User: What is the starting design, and how does it sit on its target?

Reply: It is a 93-residue minibinder against a WG repeat-containing protein from a candidate division WOR-3 bacterium.

Target: MKERVIYGKYGPEYIVRYDNKSAVVYHIKDGYIGAVNATGAVVDKHGNFLGWNDIWEGVSQIIANHAAKKSSSW

Starting binder: SEEVLRLIEIIMDETDNKIIKRTLAFFFEIIKNGGKVSKRLAKSMKKWIAKQGFSPRLTSAMSKILDMQANGDDDEDKILKLLSDIREEVKAQ

Predicted complex (target, then binder):
């Protein structure tokens, strides 16, 4: 599998482990936050279905979903 | 079953709707590989599908197939009937 680092405002924030069909997304502090499986199913860390997307659109969706839940957990 | 998989492929070619194509591709892979859908995932997918604005008949058919996959129900005649319902809704678009 390949690995990609996604940077936030303050440096490295997400790590994506991926191949040509699927991806697993980690937040550097929160750990696993979701995946895109080989069929394009996008899920969060709890297994909730977020929709269908291509791999990198799915990764973006997972990150956006994580960021939204983190900001609303006040 | 070969008949179920062939019908899924036919329906996928008959629609331009990307969500319907992706949902059918998911069913194809689960059925082909003898896999199962967790009950949590099936519930979440049904909730998501219900928000997409599909007809009640299309939504119901997709949801029932998800339930069958979550419960390990491999009744081929039942799946073929549900796929036929999906096909009719796809053609009515």
């Amino acid at each position: 599998m390949k690995e990609r680092v996604i940077y936030g405002k303050y440096g490295p924030e997400y790590i994506v482990r991926y191949d040509n069909k699927s991806a697993v997304v980690y937040h550097i502090k929160d750990g696993y936050i979701g995946a895109v499986n080989a069929t394009g199913a996008v899920v969060d860390k709890h297994g909730n279905f977020l929709g269908w997307n291509d791999i990198w659109e799915g990764v973006s969706q997972i990150i956006a979903n994580h960021a939204a839940k983190k900001s609303s957990s006040w | 079953s070969e008949e179920v998989l062939r019908l899924i492929e036919i329906i996928m070619d008959e629609t331009d709707n990307k969500i319907i194509k992706r949902t059918l591709a998911f069913f194809f892979e689960i059925i082909k590989n003898g896999g199962k859908v967790s009950k949590r995932l099936a519930k979440s997918m049904k909730k998501w599908i219900a928000k997409q604005g599909f007809s009640p008949r299309l939504t119901s058919a997709m949801s029932k197939i998800l339930d069958m996959q979550a419960n390990g129900d491999d009744d081929e005649d039942k799946i073929l009937k549900l796929l036929s319902d999906i096909r009719e809704e796809v053609k009515a678009q």

All structures and binding effects here are computed, with no experimental measurement behind them.

On binder helix 2, R22 lies against target W52 and forms a salt bridge with target D54, F26 touches target T39 and W52, and E29 touches target T39. On helix 3, L41, S44, M45 and W48 gather around target F49, the last two also reaching target W52. Binder R40 and S44 hydrogen-bond to the target backbone at H46 and F49, respectively. Target W52 belongs to a strand, while F49 lies in a loop.

User: Each round alters the incumbent, the best binder so far. What does T23→I/W48→Y do?

Reply: The pair is predicted to impair binding. T23, on helix 2, only grazes target W52, whereas W48 covers target F49, G51 and W52. Tyrosine's smaller ring may cover that patch less well, but the variant has no reliable pose, and the two effects cannot be separated.

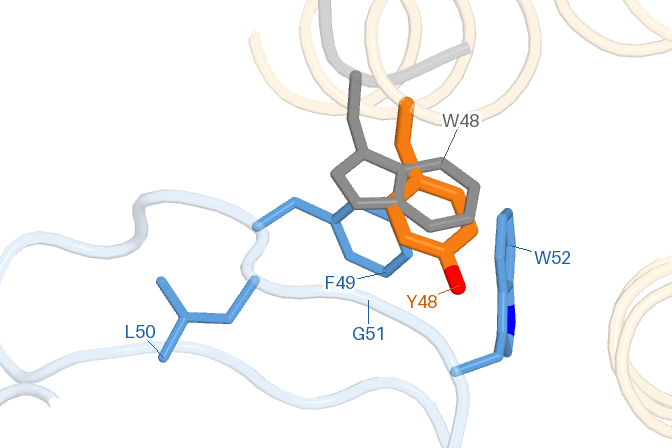
W48→Y beside target F49, G51 and W52, with the old side chain gray, the new one orange and target residues blue. In every panel, a dashed line is a polar contact in that particular model; only those that persist from model to model count as bonds in the text.

User: What about I19→L/L41→M?

Reply: Predicted binding is essentially unchanged. On helix 2, L19 rests on target W52, which isoleucine hardly reaches, and M41 keeps leucine's contact with target F49. Binder R40 gains a hydrogen bond to target N48, but binder F26 and E29 leave target T39. Gains and losses may cancel, and the starting design stays.

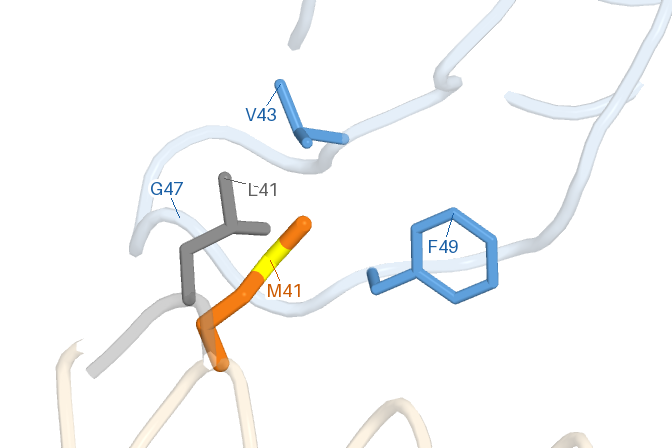
L41→M near target V43, G47 and F49.

User: And R22→M/W48→Y?

Reply: This scores below the incumbent, with no dependable pose. Methionine lacks the charge for arginine's salt bridge to target D54, and the ring over target F49 and W52 shrinks. Either could be responsible.

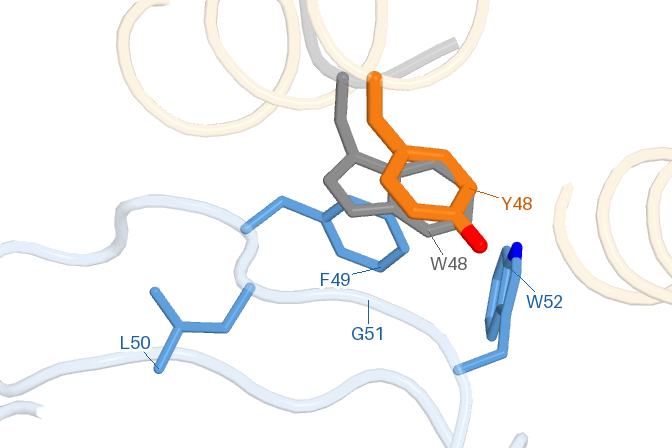
W48→Y alongside target F49, L50, G51 and W52.

User: How does R22→F/T23→I fare?

Reply: Predicted binding is reduced, and the placement is uncertain. Both replacements put hydrophobic groups near target W52, but phenylalanine cannot pair with target D54, which may matter more.

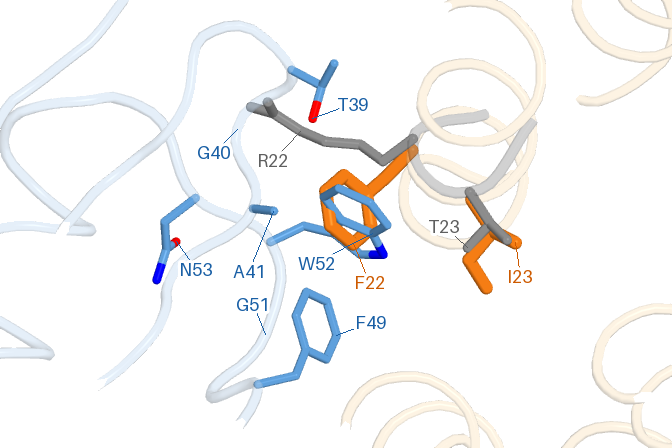
R22→F/T23→I laid onto the earlier design's pose, near target T39, W52 and N53.

User: What happens with I19→L/W48→Y?

Reply: It is predicted to destabilize the complex, and no clear pose emerges. L19 was tolerated alongside M41, while all three variants with Y48 fall behind. That suggests tryptophan's broad face suits target F49, G51 and W52, although Y48 is never seen alone.

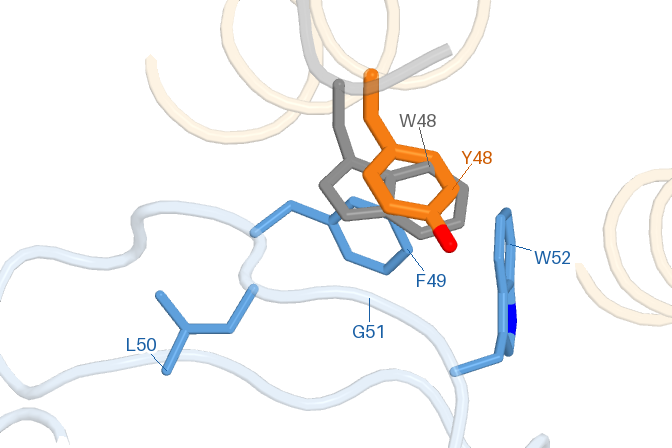
W48→Y with target F49 through W52.

User: And M45→Q by itself?

Reply: Glutamine scores below methionine. M45, on helix 3, touches both target F49 and W52. A polar amide is probably a poor partner for those aromatic rings, though the model cannot place the variant with confidence.

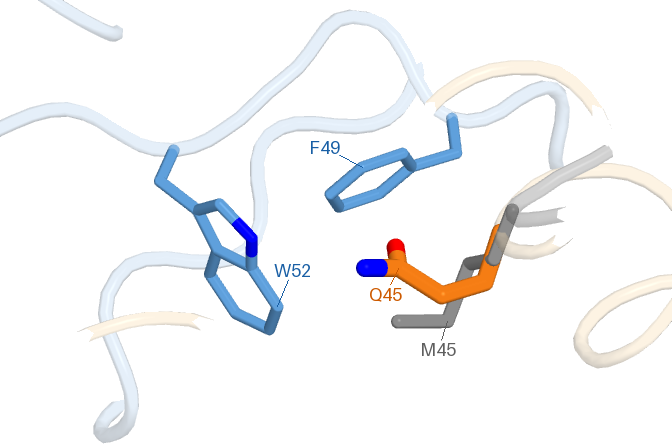
M45→Q laid onto the earlier design's pose, beside target F49 and W52.

User: What comes of F26→Y/Q69→L?

Reply: The pair is predicted to improve binding and becomes the incumbent. Y26 keeps phenylalanine's contacts with target T39 and W52 while adding a hydroxyl. Position 69, on helix 4, has no lasting target contact before or after. These contacts do not explain the gain or show which replacement supplies it.

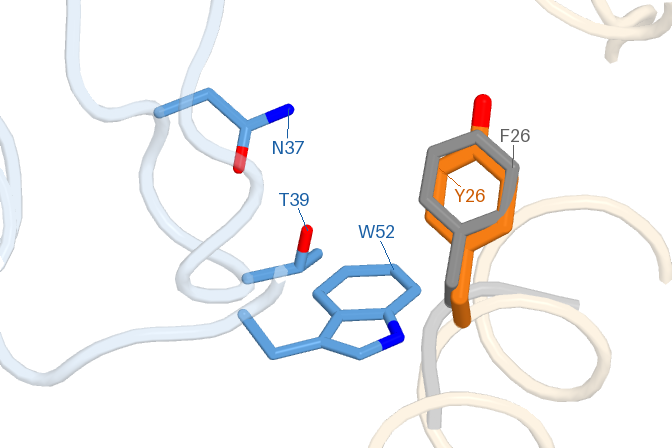
F26→Y near target N37, T39 and W52.

User: How about T23→I/Y26→F?

Reply: Predicted binding is reduced, with no trustworthy pose. In this incumbent, T23 hydrogen-bonds to target W52, which an isoleucine side chain cannot do. The ring against target T39 and W52 also loses its hydroxyl, so either missing polar group might count.

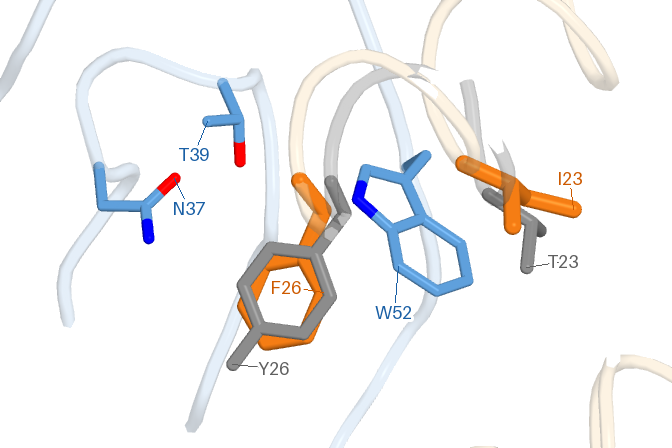
Y26→F/T23→I near target N37, T39 and W52.

User: What does S44→E do?

Reply: It is predicted to impair binding severely. Serine, on helix 3, nestles against target N48 and F49 and hydrogen-bonds to the latter's backbone. The variant's pose is unresolved, but glutamate is probably too long for this close approach, and its side chain cannot donate a hydrogen bond.

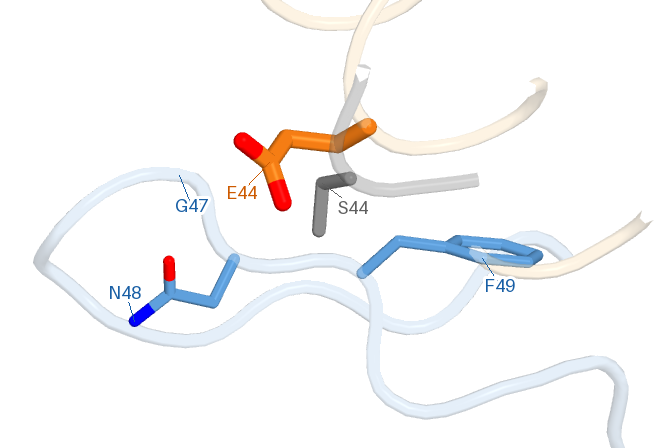
S44→E beside target G47, N48 and F49.

User: And R22→F/T23→G?

Reply: This scores far below the incumbent and yields no convincing pose. R22 now hydrogen-bonds to the backbone of target T39 as well as pairing with target D54, and phenylalanine can do neither. Glycine removes the side chain that bonds to target W52 and may also loosen helix 2.

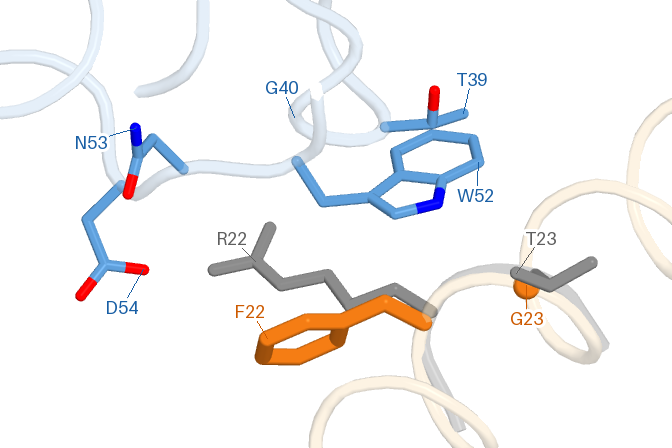
R22→F/T23→G laid onto the earlier design's pose, near target T39, W52 and D54.

User: What about R22→I/Y26→F?

Reply: Predicted binding is sharply reduced, and the pose is again uncertain. Short, uncharged isoleucine cannot reproduce arginine's links to target T39 and D54. That is a plausible cause, though the hydroxyl at binder position 26 goes too.

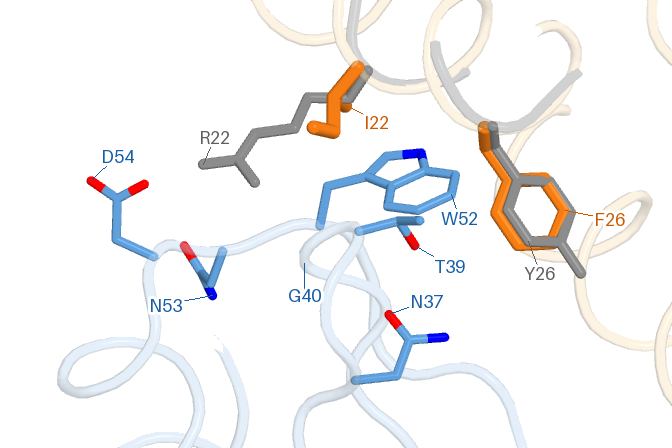
R22→I/Y26→F laid onto the earlier design's pose, near target T39, W52 and D54.

User: How does I19→Y/T23→I compare?

Reply: It scores below the incumbent. Both new side chains lie against target W52, as does binder I49, and binder A25 meets target T39. However, threonine's hydrogen bond to target W52 is gone. Added hydrophobic contact apparently does not guarantee better predicted binding.

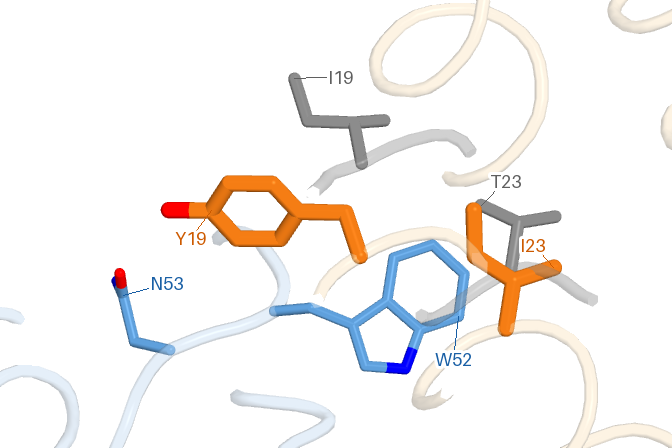
T23→I/I19→Y beside target W52 and N53.

User: And T23→L/W48→F?

Reply: These are predicted to destabilize the complex greatly, leaving no reliable pose. Besides covering the aromatic patch, W48 hydrogen-bonds to the backbone of target L50 in this incumbent. Phenylalanine is smaller and lacks the ring NH, while leucine cannot keep threonine's bond to target W52. Both losses may contribute.

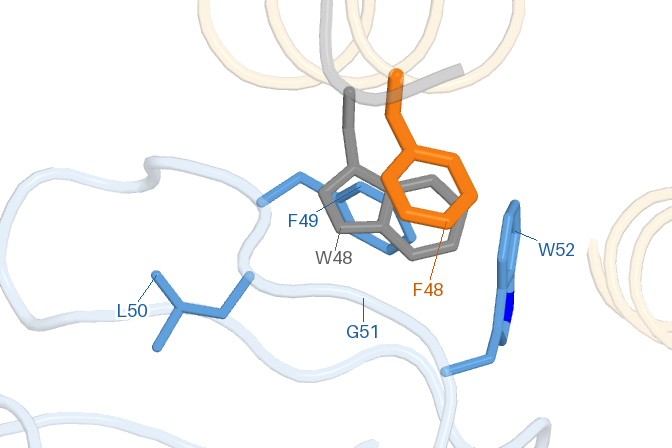
W48→F next to target F49, L50, G51 and W52.

User: What happens with L41→T?

Reply: Predicted binding is improved, and T41 is carried forward. This helix 3 position trades contact with target F49 for a hydrogen bond to the backbone of target G47. Binder R40 settles against target G47 and N48, and binder Y26 reaches target A41, though binder T23 loses its bond to target W52. A small polar side chain seems to suit this loop's exposed backbone better than leucine or methionine.

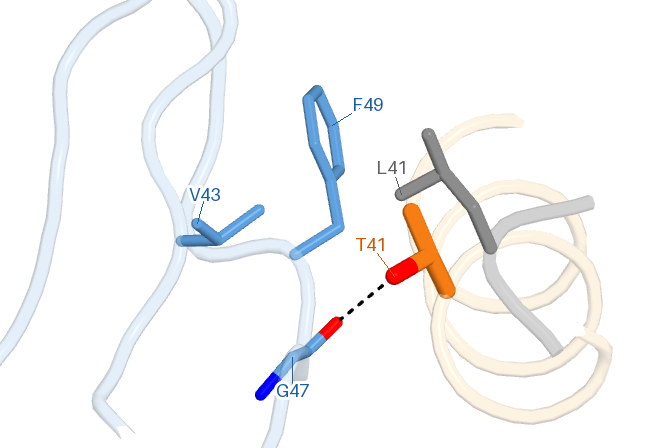
L41→T near target V43, G47 and F49.

User: What about R22→F/E29→K?

Reply: The variant scores far below the incumbent and cannot be placed confidently. It gives up arginine's links to target T39 and D54 and reverses a charge beside target T39. Every variant lacking R22 has fallen behind, which points to the arginine, although each carries another replacement.

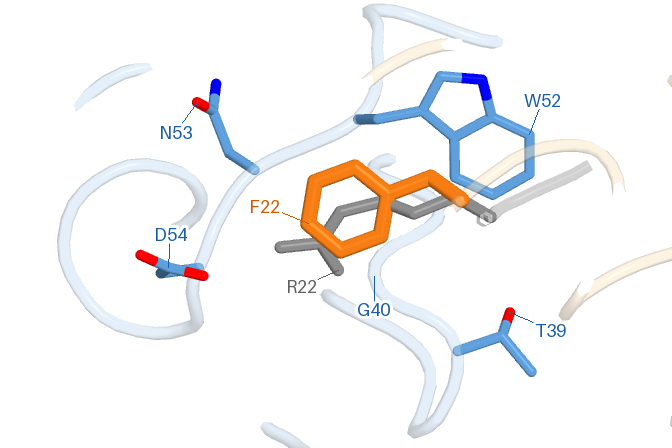
R22→F near target T39, W52 and D54.

User: And N17→D/E29→D?

Reply: Predicted binding is about the same, so neither is kept. Binder position 17, in a loop, makes no persistent target contact in either form. D29 still touches target T39, suggesting that a shorter acid serves there too.

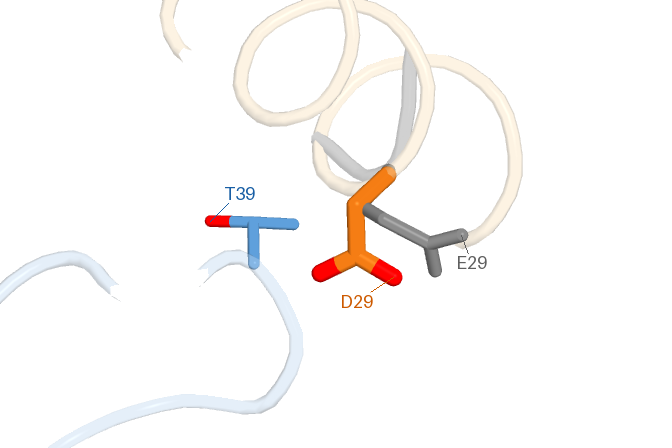
E29→D beside target T39.

User: How does I19→V/Y26→R fare?

Reply: It is predicted to impair binding heavily, with no settled pose. I19 only brushes target W52, while Y26 lies against target A41 and W52. Exchanging that ring for a flexible, charged chain on a nonpolar surface is the likelier cause.

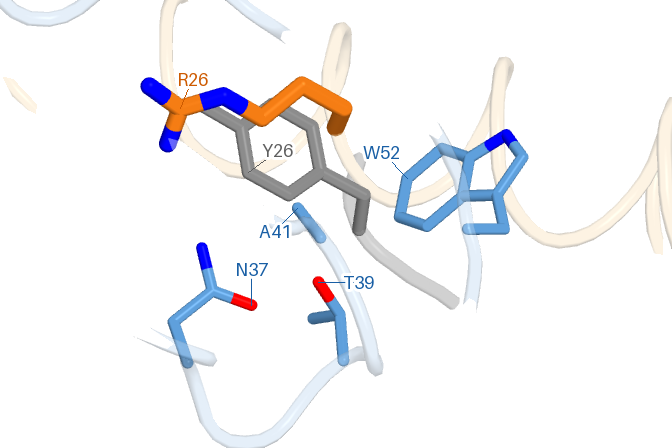
Y26→R near target N37, T39, A41 and W52.

User: What does T23→Q/F54→Y do?

Reply: The pair is predicted to stabilize the complex and becomes the incumbent. Glutamine reaches target W52, which threonine now scarcely touches. Binder I19 also closes onto target W52, and binder R22 adds a hydrogen bond to the backbone of target N53. Binder position 54, in a loop, has no steady target contact either way. Glutamine's length and polarity may help, but its share is not isolated.

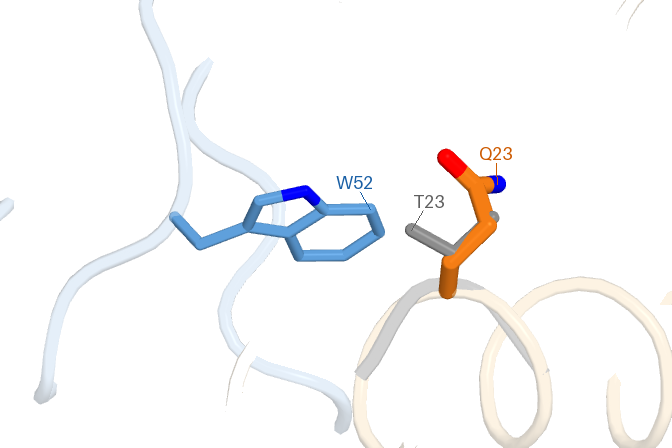
T23→Q beside target W52.

User: And Y26→S/R40→A?

Reply: Predicted binding is greatly reduced. S26 hydrogen-bonds to target T39 and W52 and still touches the latter, but loses target A41. A40 gives up arginine's contacts with target H46, G47 and N48. Three other links go: binder T41 to target G47, binder S44 to target N48, and binder R22 to the backbone of target T39. New packing by binder R22 and I49 does not compensate, perhaps because the hold on the loop is weakened.

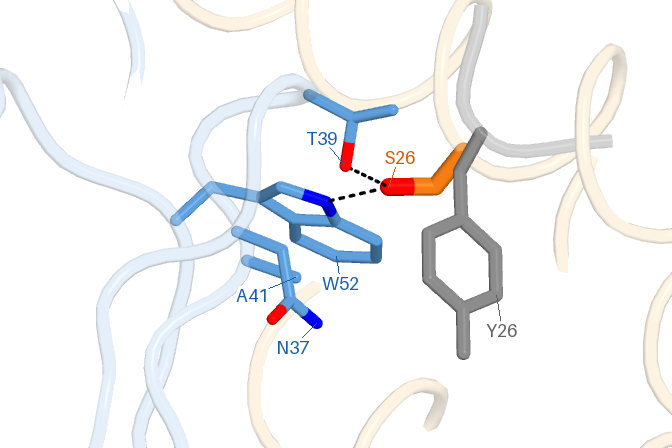
Y26→S near target N37, T39, A41 and W52.

User: Which design comes out best, and what does this target want?

Reply: The best carries T23→Q/F26→Y/L41→T/F54→Y/Q69→L. It scores far above the start, with a confidently predicted interface.

Final binder: SEEVLRLIEIIMDETDNKIIKRQLAYFFEIIKNGGKVSKRTAKSMKKWIAKQGYSPRLTSAMSKILDMLANGDDDEDKILKLLSDIREEVKAQ

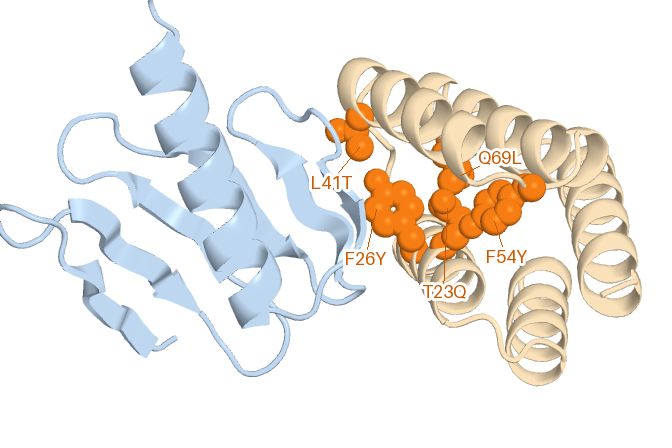
The whole final complex, with the target pale blue, the binder pale orange and side chains that differ from the start as orange spheres.

The predictions favor covering target F49 and W52 with hydrophobic side chains: methionine at binder position 45, tryptophan at 48 and an aromatic ring at 26, with I19 and Q23 also against target W52.

Around that patch, they favor polar anchors. Binder R22 pairs with target D54 and bonds to the target backbone at T39 and N53. Binder R40, T41 and S44 bond to the target backbone at H46, G47 and F49, respectively. Either acid appears acceptable at binder position 29.

They disfavor glutamate at binder position 44 and glutamine at 45. With less certainty, because those replacements come in pairs, they also disfavor losing either arginine, shrinking W48, removing the ring at 26, or placing isoleucine, leucine or glycine at 23.